A histidine followed by two prolines marks a surface loop of the target, dihydroneopterin aldolase from a Chitinophagaceae bacterium. The binder is a 121-residue nanobody (VHH), mutated in rounds. Each variant is built on and compared with the best design so far, called the template. All structures and effects come from computational assessment of the interface, and none has been measured experimentally.

Target sequence: MITIHLHNVLFYAYHGIHEEEKVLGNEYELSADIQFHEENEVIHSIQQTIDYVEIYNIIQKRMEVPSPLLETIIMDIGNSITKKYDNIRSISIHLKKNHPPVIGLQGSVGVSWQKQF

Starting nanobody: QVQLVESGGGLVQAGGSLRLSCAASGFTGSVWRMEWYRQAPGKEREGLAVNVSGGHGTRYADSVKGRFTISRDNAKNTVYLQMNSLKPEDTAVYYCNVAIRYSQTTSSQYWGQGTQVTVSA

Residues are numbered sequentially along each chain, not by an antibody scheme. All mutations are in the nanobody.

Round 1 introduces T105H in CDR3 and is predicted to improve binding greatly. The starting design has no reliable placement on the target, whereas the variant docks with H105 against target N8. The imidazole ring reaches farther than threonine and offers a flat, polar surface, which plausibly suits an asparagine neighbor. This variant becomes the template.

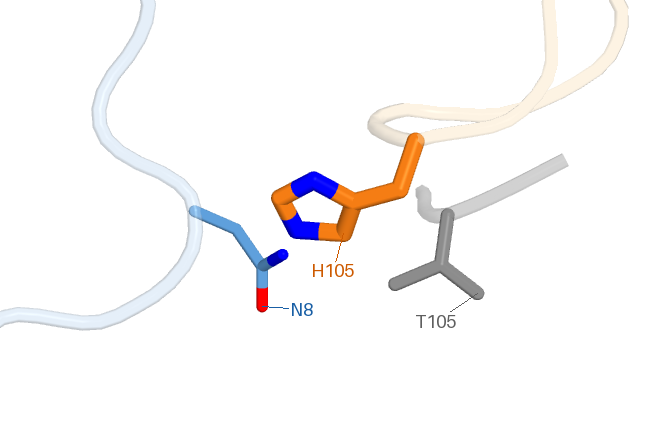
T105H beside target N8, with the old side chain in gray, the new one in orange and target residues in blue. Here and below, any dashes link polar atoms that lie close in one sampled model; the discussion ignores those that don't recur across predictions.

In round 2, S107Y in CDR3 is predicted to impair binding. The serine hydrogen-bonds to target H99; the tyrosine instead packs against and hydrogen-bonds to target N98, and pairs its backbone with target G107. Elsewhere, nanobody R33 finds new contacts, but it and W32 stop packing on target Y12, and nanobody R45 loses its bond to the target P101 backbone. The ring seems to be accommodated at the expense of other contacts, and the template is unchanged.

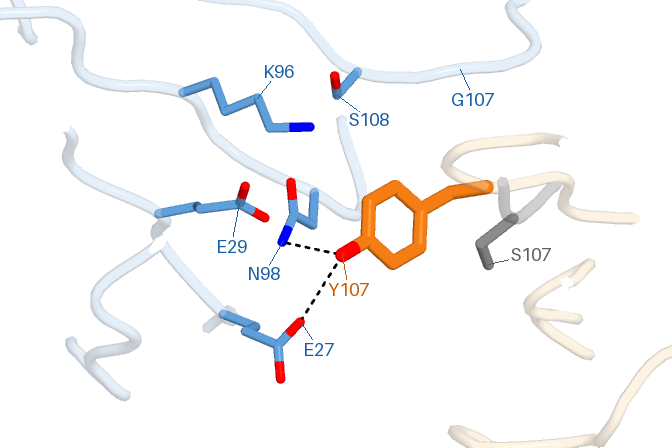
S107Y among target E27, E29, K96, N98, G107 and S108, with the old binder overlaid on the new pose.

Round 3 combines L48I, V52R and Q109L, and predicted binding is severely impaired. No dependable pose remains. In the template, framework L48 grazes target L24, V52 in CDR2 packs on target Y12, and Q109 in CDR3 lies against target H99 while hydrogen-bonding to the P100 backbone. Leucine cannot make that side-chain bond, and arginine puts a long, charged group at a compact nonpolar contact, so either could contribute.

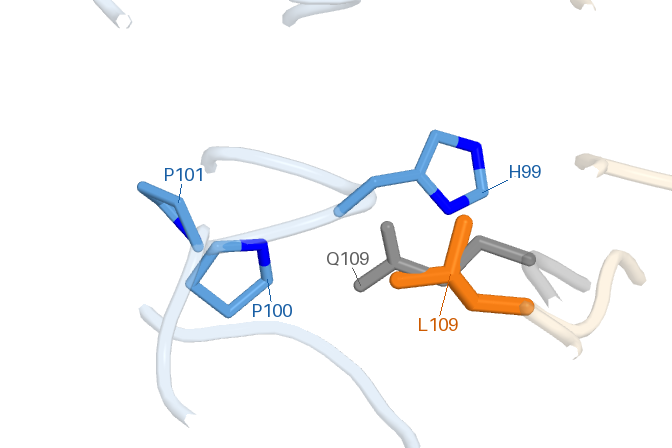
Q109L near target H99, P100 and P101.

G47N, A49V and R101K, tested in round 4, are predicted to impair binding greatly. The backbone of framework G47 had hydrogen-bonded to target E20, A49 had brushed target L24, and R101 in CDR3 had formed a salt bridge with target E27. The variant cannot be placed with confidence. Lysine retains the charge, so if that mutation matters, arginine's reach or shape may be important, but the two framework changes could equally be responsible.

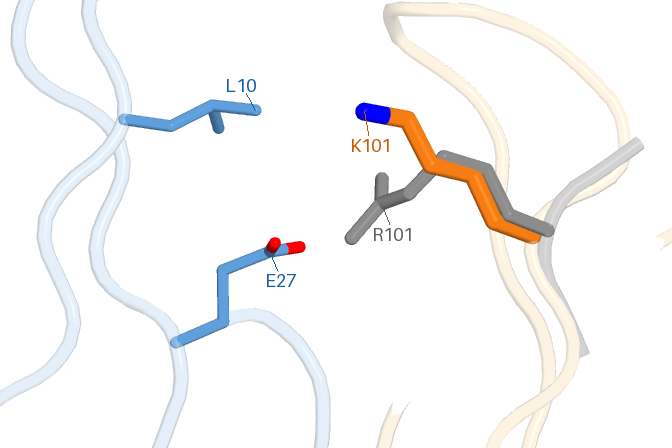
R101K near target L10 and E27, with the variant overlaid on the earlier pose.

For round 5, the mutations are E46N, G47A and S108R, and the prediction is a large impairment of binding. Framework E46 and CDR3 S108 make only glancing contact with target E20 and H99, respectively. With the pose now uncertain, G47 is a reasonable suspect, since even a methyl group might disturb its backbone bond to E20.

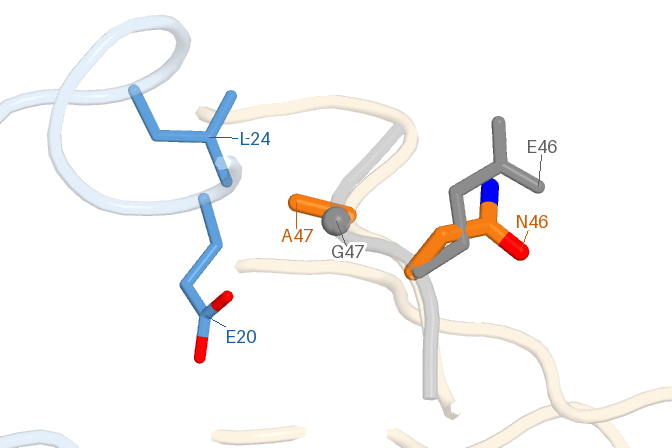
G47A and E46N near target E20 and L24.

Round 6 brings together G47S, S107Y and Q109P, which are predicted to impair binding sharply. No convincing pose is found. All three original residues donate or accept hydrogen bonds, to target E20, H99 and the P100 backbone, respectively. Proline removes the glutamine amide and constrains CDR3, though its effect cannot be separated from the others.

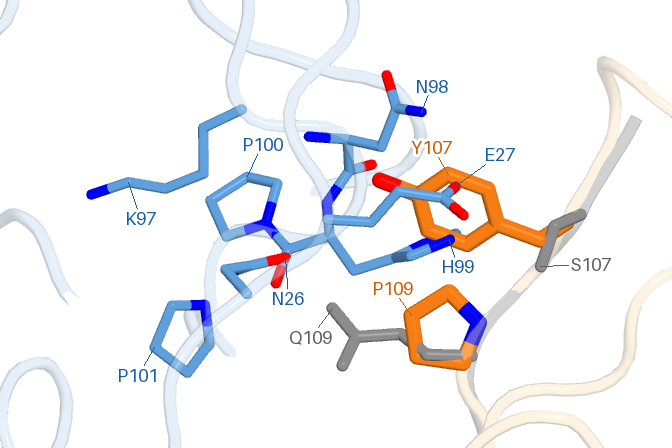
Q109P and S107Y near target N26, E27 and K97 through P101, with the variant overlaid on the earlier pose.

With A49V, V50W and Q104I in round 7, predicted binding is again greatly impaired. V50 in CDR2 normally packs on target L24, while A49 and CDR3 Q104 only skim target L24 and L10, respectively. The variant has no well-defined position. Enlarging two adjacent residues, one of them to tryptophan, may overfill the space beside L24.

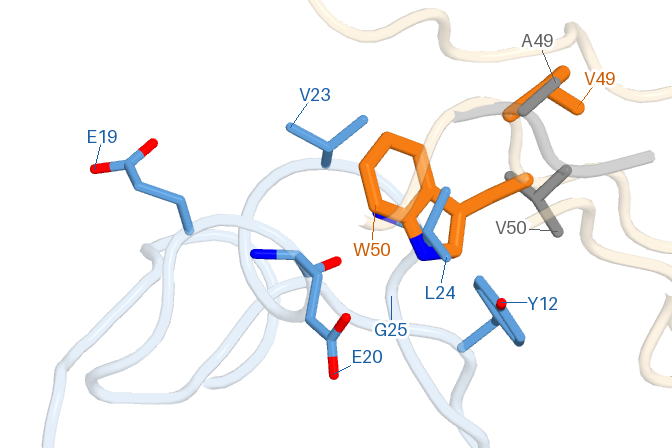
V50W and A49V near target Y12, E19, E20, V23, L24 and G25, with the variant overlaid on the earlier pose.

Round 8 tests V50I, R101I and S107N, a set predicted to impair binding severely. Docking is again unreliable. V50I adds just one carbon next to target L24, and S107N alters the hydrogen-bond partner of target H99. R101I is chemically the most drastic, because isoleucine cannot form the salt bridge to target E27.

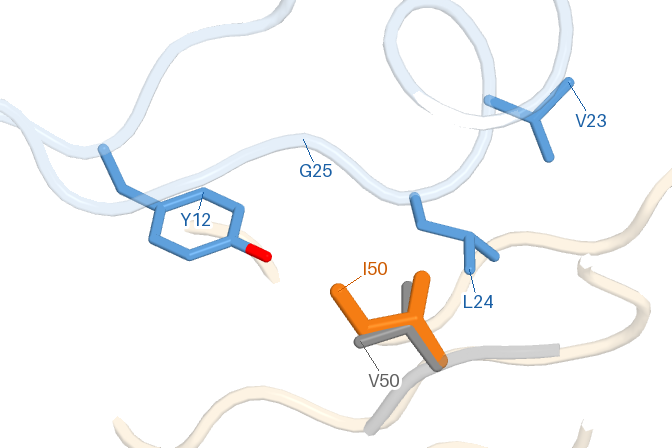
V50I near target Y12, V23, L24 and G25, with the variant overlaid on the earlier pose.

In round 9, V50N, S53D and S108T are predicted to improve binding. N50 keeps valine's packing on target L24 and adds hydrogen bonds to the L24 backbone and to target Y12, suggesting that a small amide can satisfy polar groups around this hydrophobic contact. D53 in CDR2 makes no persistent contact, and T108 only brushes target H99 and Q106. Nanobody Y37 and R45 gain packing on target P101, R59 trades a bond to the target K22 backbone for one to Y14, and R33 stops packing on Y12. N50 is the likeliest contributor, although it is not isolated. All three mutations enter the template.

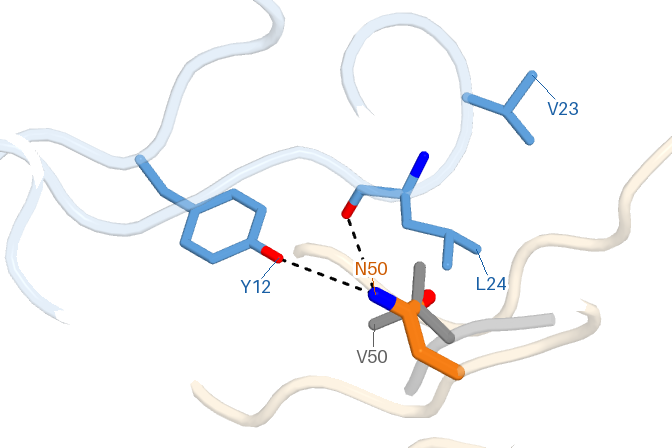
V50N near target Y12, V23 and L24.

Round 10 applies G47S, R101L and S107K, and binding is predicted to be greatly impaired. The variant lacks a credible pose. The original residues engage target E20, E27 and H99, respectively, so three polar contacts are put at risk together, and leucine offers no charge to pair with E27.

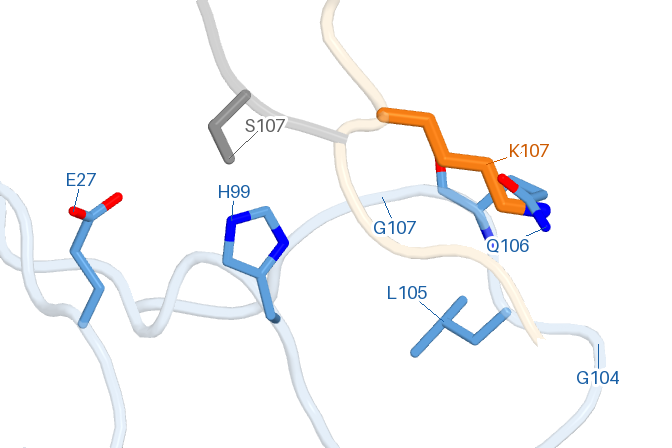
S107K near target E27, H99 and G104 through G107, with the variant overlaid on the earlier pose.

V52I, A99S and Q109Y follow in round 11 and are predicted to impair binding. I52 still packs on target Y12, while S99 in CDR3 gives up alanine's faint contact with target H99. Y109 remains against H99 but hydrogen-bonds to the backbone of target L105 instead of P100. Nanobody R33 gains contacts with Y12, yet the P101 packing and Y14 bond acquired in round 9 disappear, suggesting a less favorable seating. The template stands.

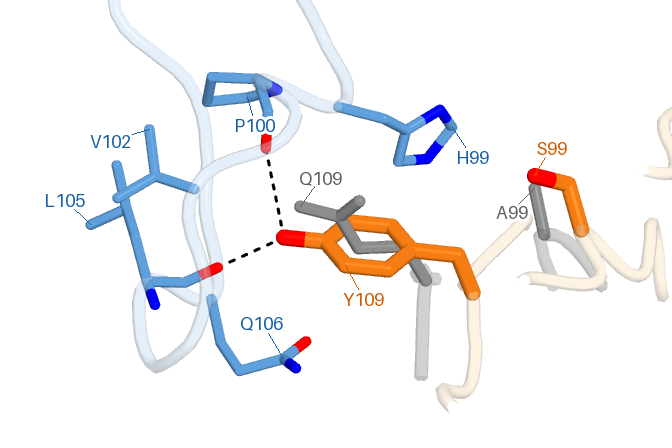
Q109Y and A99S near target H99, P100, V102, L105 and Q106.

Round 12 pairs two reversions, N50V and H105T, with T108N, and the combination is predicted to impair binding. V50 packs on target L24 but loses both of asparagine's hydrogen bonds. T105 has no lasting contact, whereas H105 had packed on target N8 and bonded to its backbone. N108 is as peripheral as threonine, and the P101 packing and Y14 bond are again lost. This supports keeping N50 and H105 without apportioning their effects.

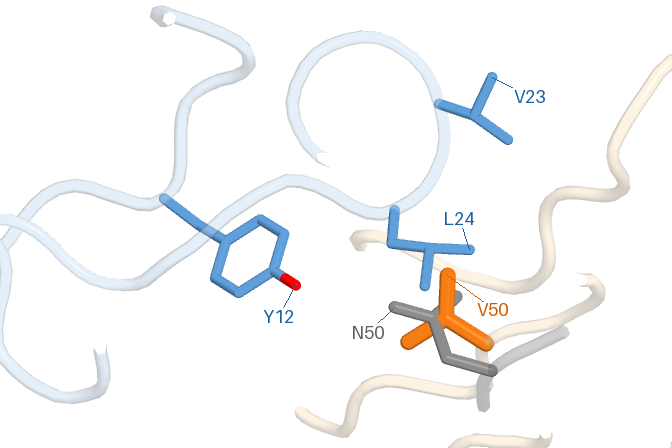
N50V near target Y12, V23 and L24.

Three CDR3 mutations, Q104K, S107Y and Y110N, make up round 13 and are predicted to improve binding. K104 packs on target L10, which glutamine only skimmed, probably using the hydrocarbon part of its side chain. Y107 lies against target E27, N98 and H99, hydrogen-bonds to the N98 backbone, and bonds to H99 through its own backbone. N110 makes light contact with target Q106. Nanobody H105 also reaches L10, and Q109 adds bonds to target L105 and Q106, while W32 stops packing on H99 and R45 on P101. The contrast with round 2 suggests that the value of Y107 depends on the surrounding residues. All three mutations are carried forward.

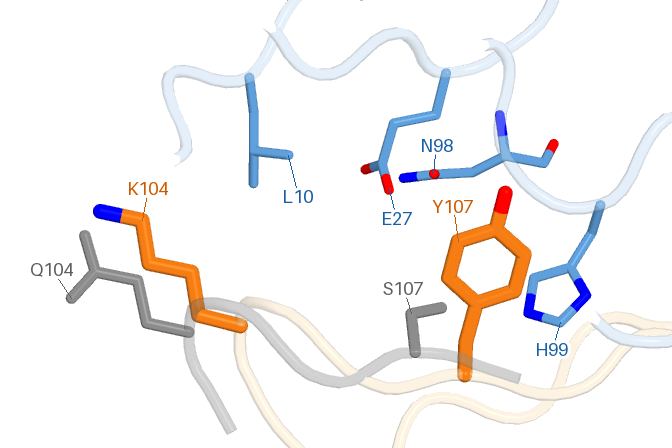
S107Y and Q104K near target L10, E27, N98 and H99.

Round 14 changes a single residue, G47E, and is predicted to impair binding greatly. The glycine backbone had bonded to target E20, and the variant has no trustworthy pose. Glutamate adds both bulk and a negative charge beside that acidic residue. Since the variants carrying asparagine, alanine or serine here also lose their poses, a lack of room is the simplest common explanation, although only glutamate is tested alone.

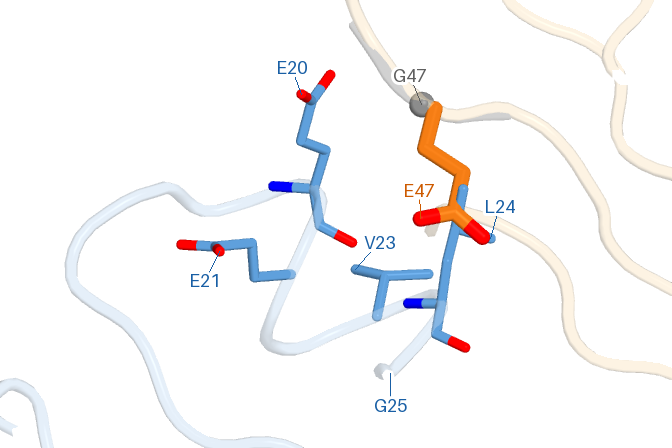
G47E near target E20, E21, V23, L24 and G25, with the variant overlaid on the earlier pose.

In round 15, N50V, K104G and Q109Y are predicted to cause a large impairment of binding. The pose becomes uncertain. Valine cannot reproduce the N50 bond to the target L24 backbone, and glycine has no side chain to pack on target L10. Tyrosine replaces a glutamine that now bonds to the backbones of target H99, P100 and L105. These losses may compound one another.

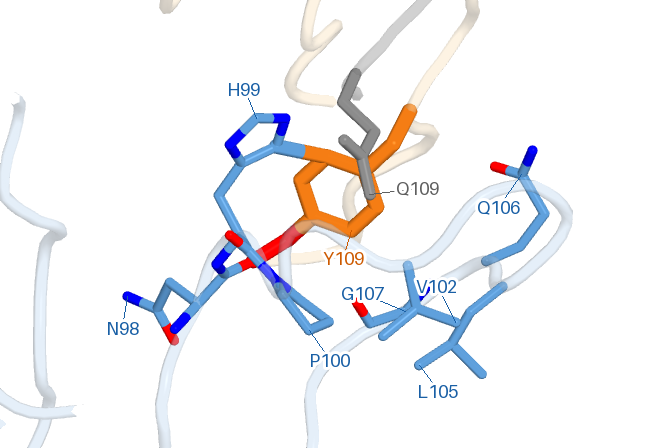
Q109Y near target N98, H99, P100, V102, L105, Q106 and G107.

Round 16 makes the lone reversion Y107S, which is predicted to impair binding. Serine hydrogen-bonds to target H99 but lacks the ring's packing on E27, N98 and H99 and its bond to the N98 backbone. Nanobody K104 also stops packing on target L10. Tyrosine is therefore favored in this background, perhaps partly because it helps position the rest of CDR3.

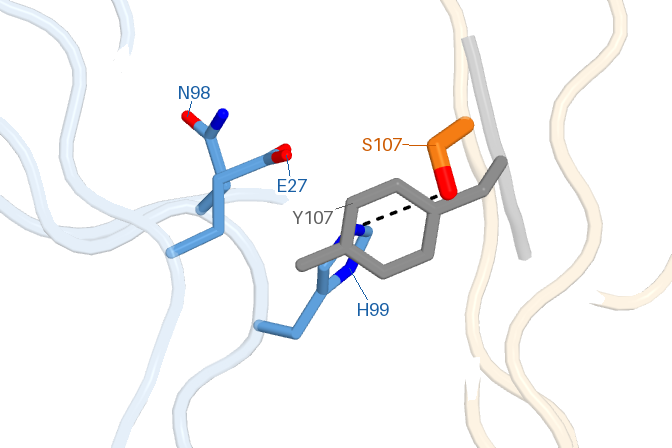
Y107S near target E27, N98 and H99.

The best design overall is the round 13 template, which carries V50N, S53D, Q104K, H105 from round 1, S107Y, S108T and Y110N. Its modelled interface is confident, and it is predicted to bind far better than the starting nanobody.

Final nanobody: QVQLVESGGGLVQAGGSLRLSCAASGFTGSVWRMEWYRQAPGKEREGLANNVDGGHGTRYADSVKGRFTISRDNAKNTVYLQMNSLKPEDTAVYYCNVAIRYSKHTYTQNWGQGTQVTVSA

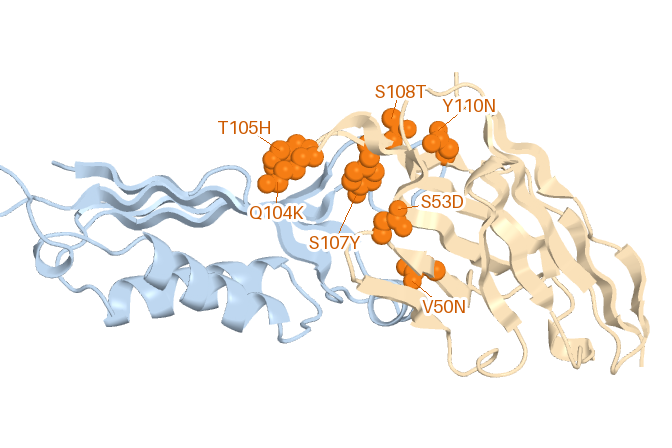
The final complex, with the target in pale blue, the binder in pale orange and side chains that differ from the start as orange spheres.

The predictions favor a binder that engages this target through both its loops and its framework. In CDR3, they favor histidine at 105 against target N8 and L10, a long side chain such as K104 on L10, and tyrosine at 107 across E27, N98 and H99, though that tyrosine helps only in the later background. R101 supplies a salt bridge to target E27, and the Q109 amide binds the backbone of the H99 loop. Every variant replacing either residue fares worse, but always alongside other mutations.

In CDR2, a small amide at 50 suits target L24 and its backbone, while nanobody V52 and H56, with W32 from CDR1, cover target Y12, and R59 packs on Y14. From the framework, Y37, R45 and the G47 backbone surround target E20, and W111 rests on target P101, V102 and I103. The predictions argue most clearly against a side chain at 47, particularly an acidic one. More tentatively, they disfavor added bulk at 49 and 50, loss of the arginine at 101, and any change that sacrifices the hydrogen bonds of Q109.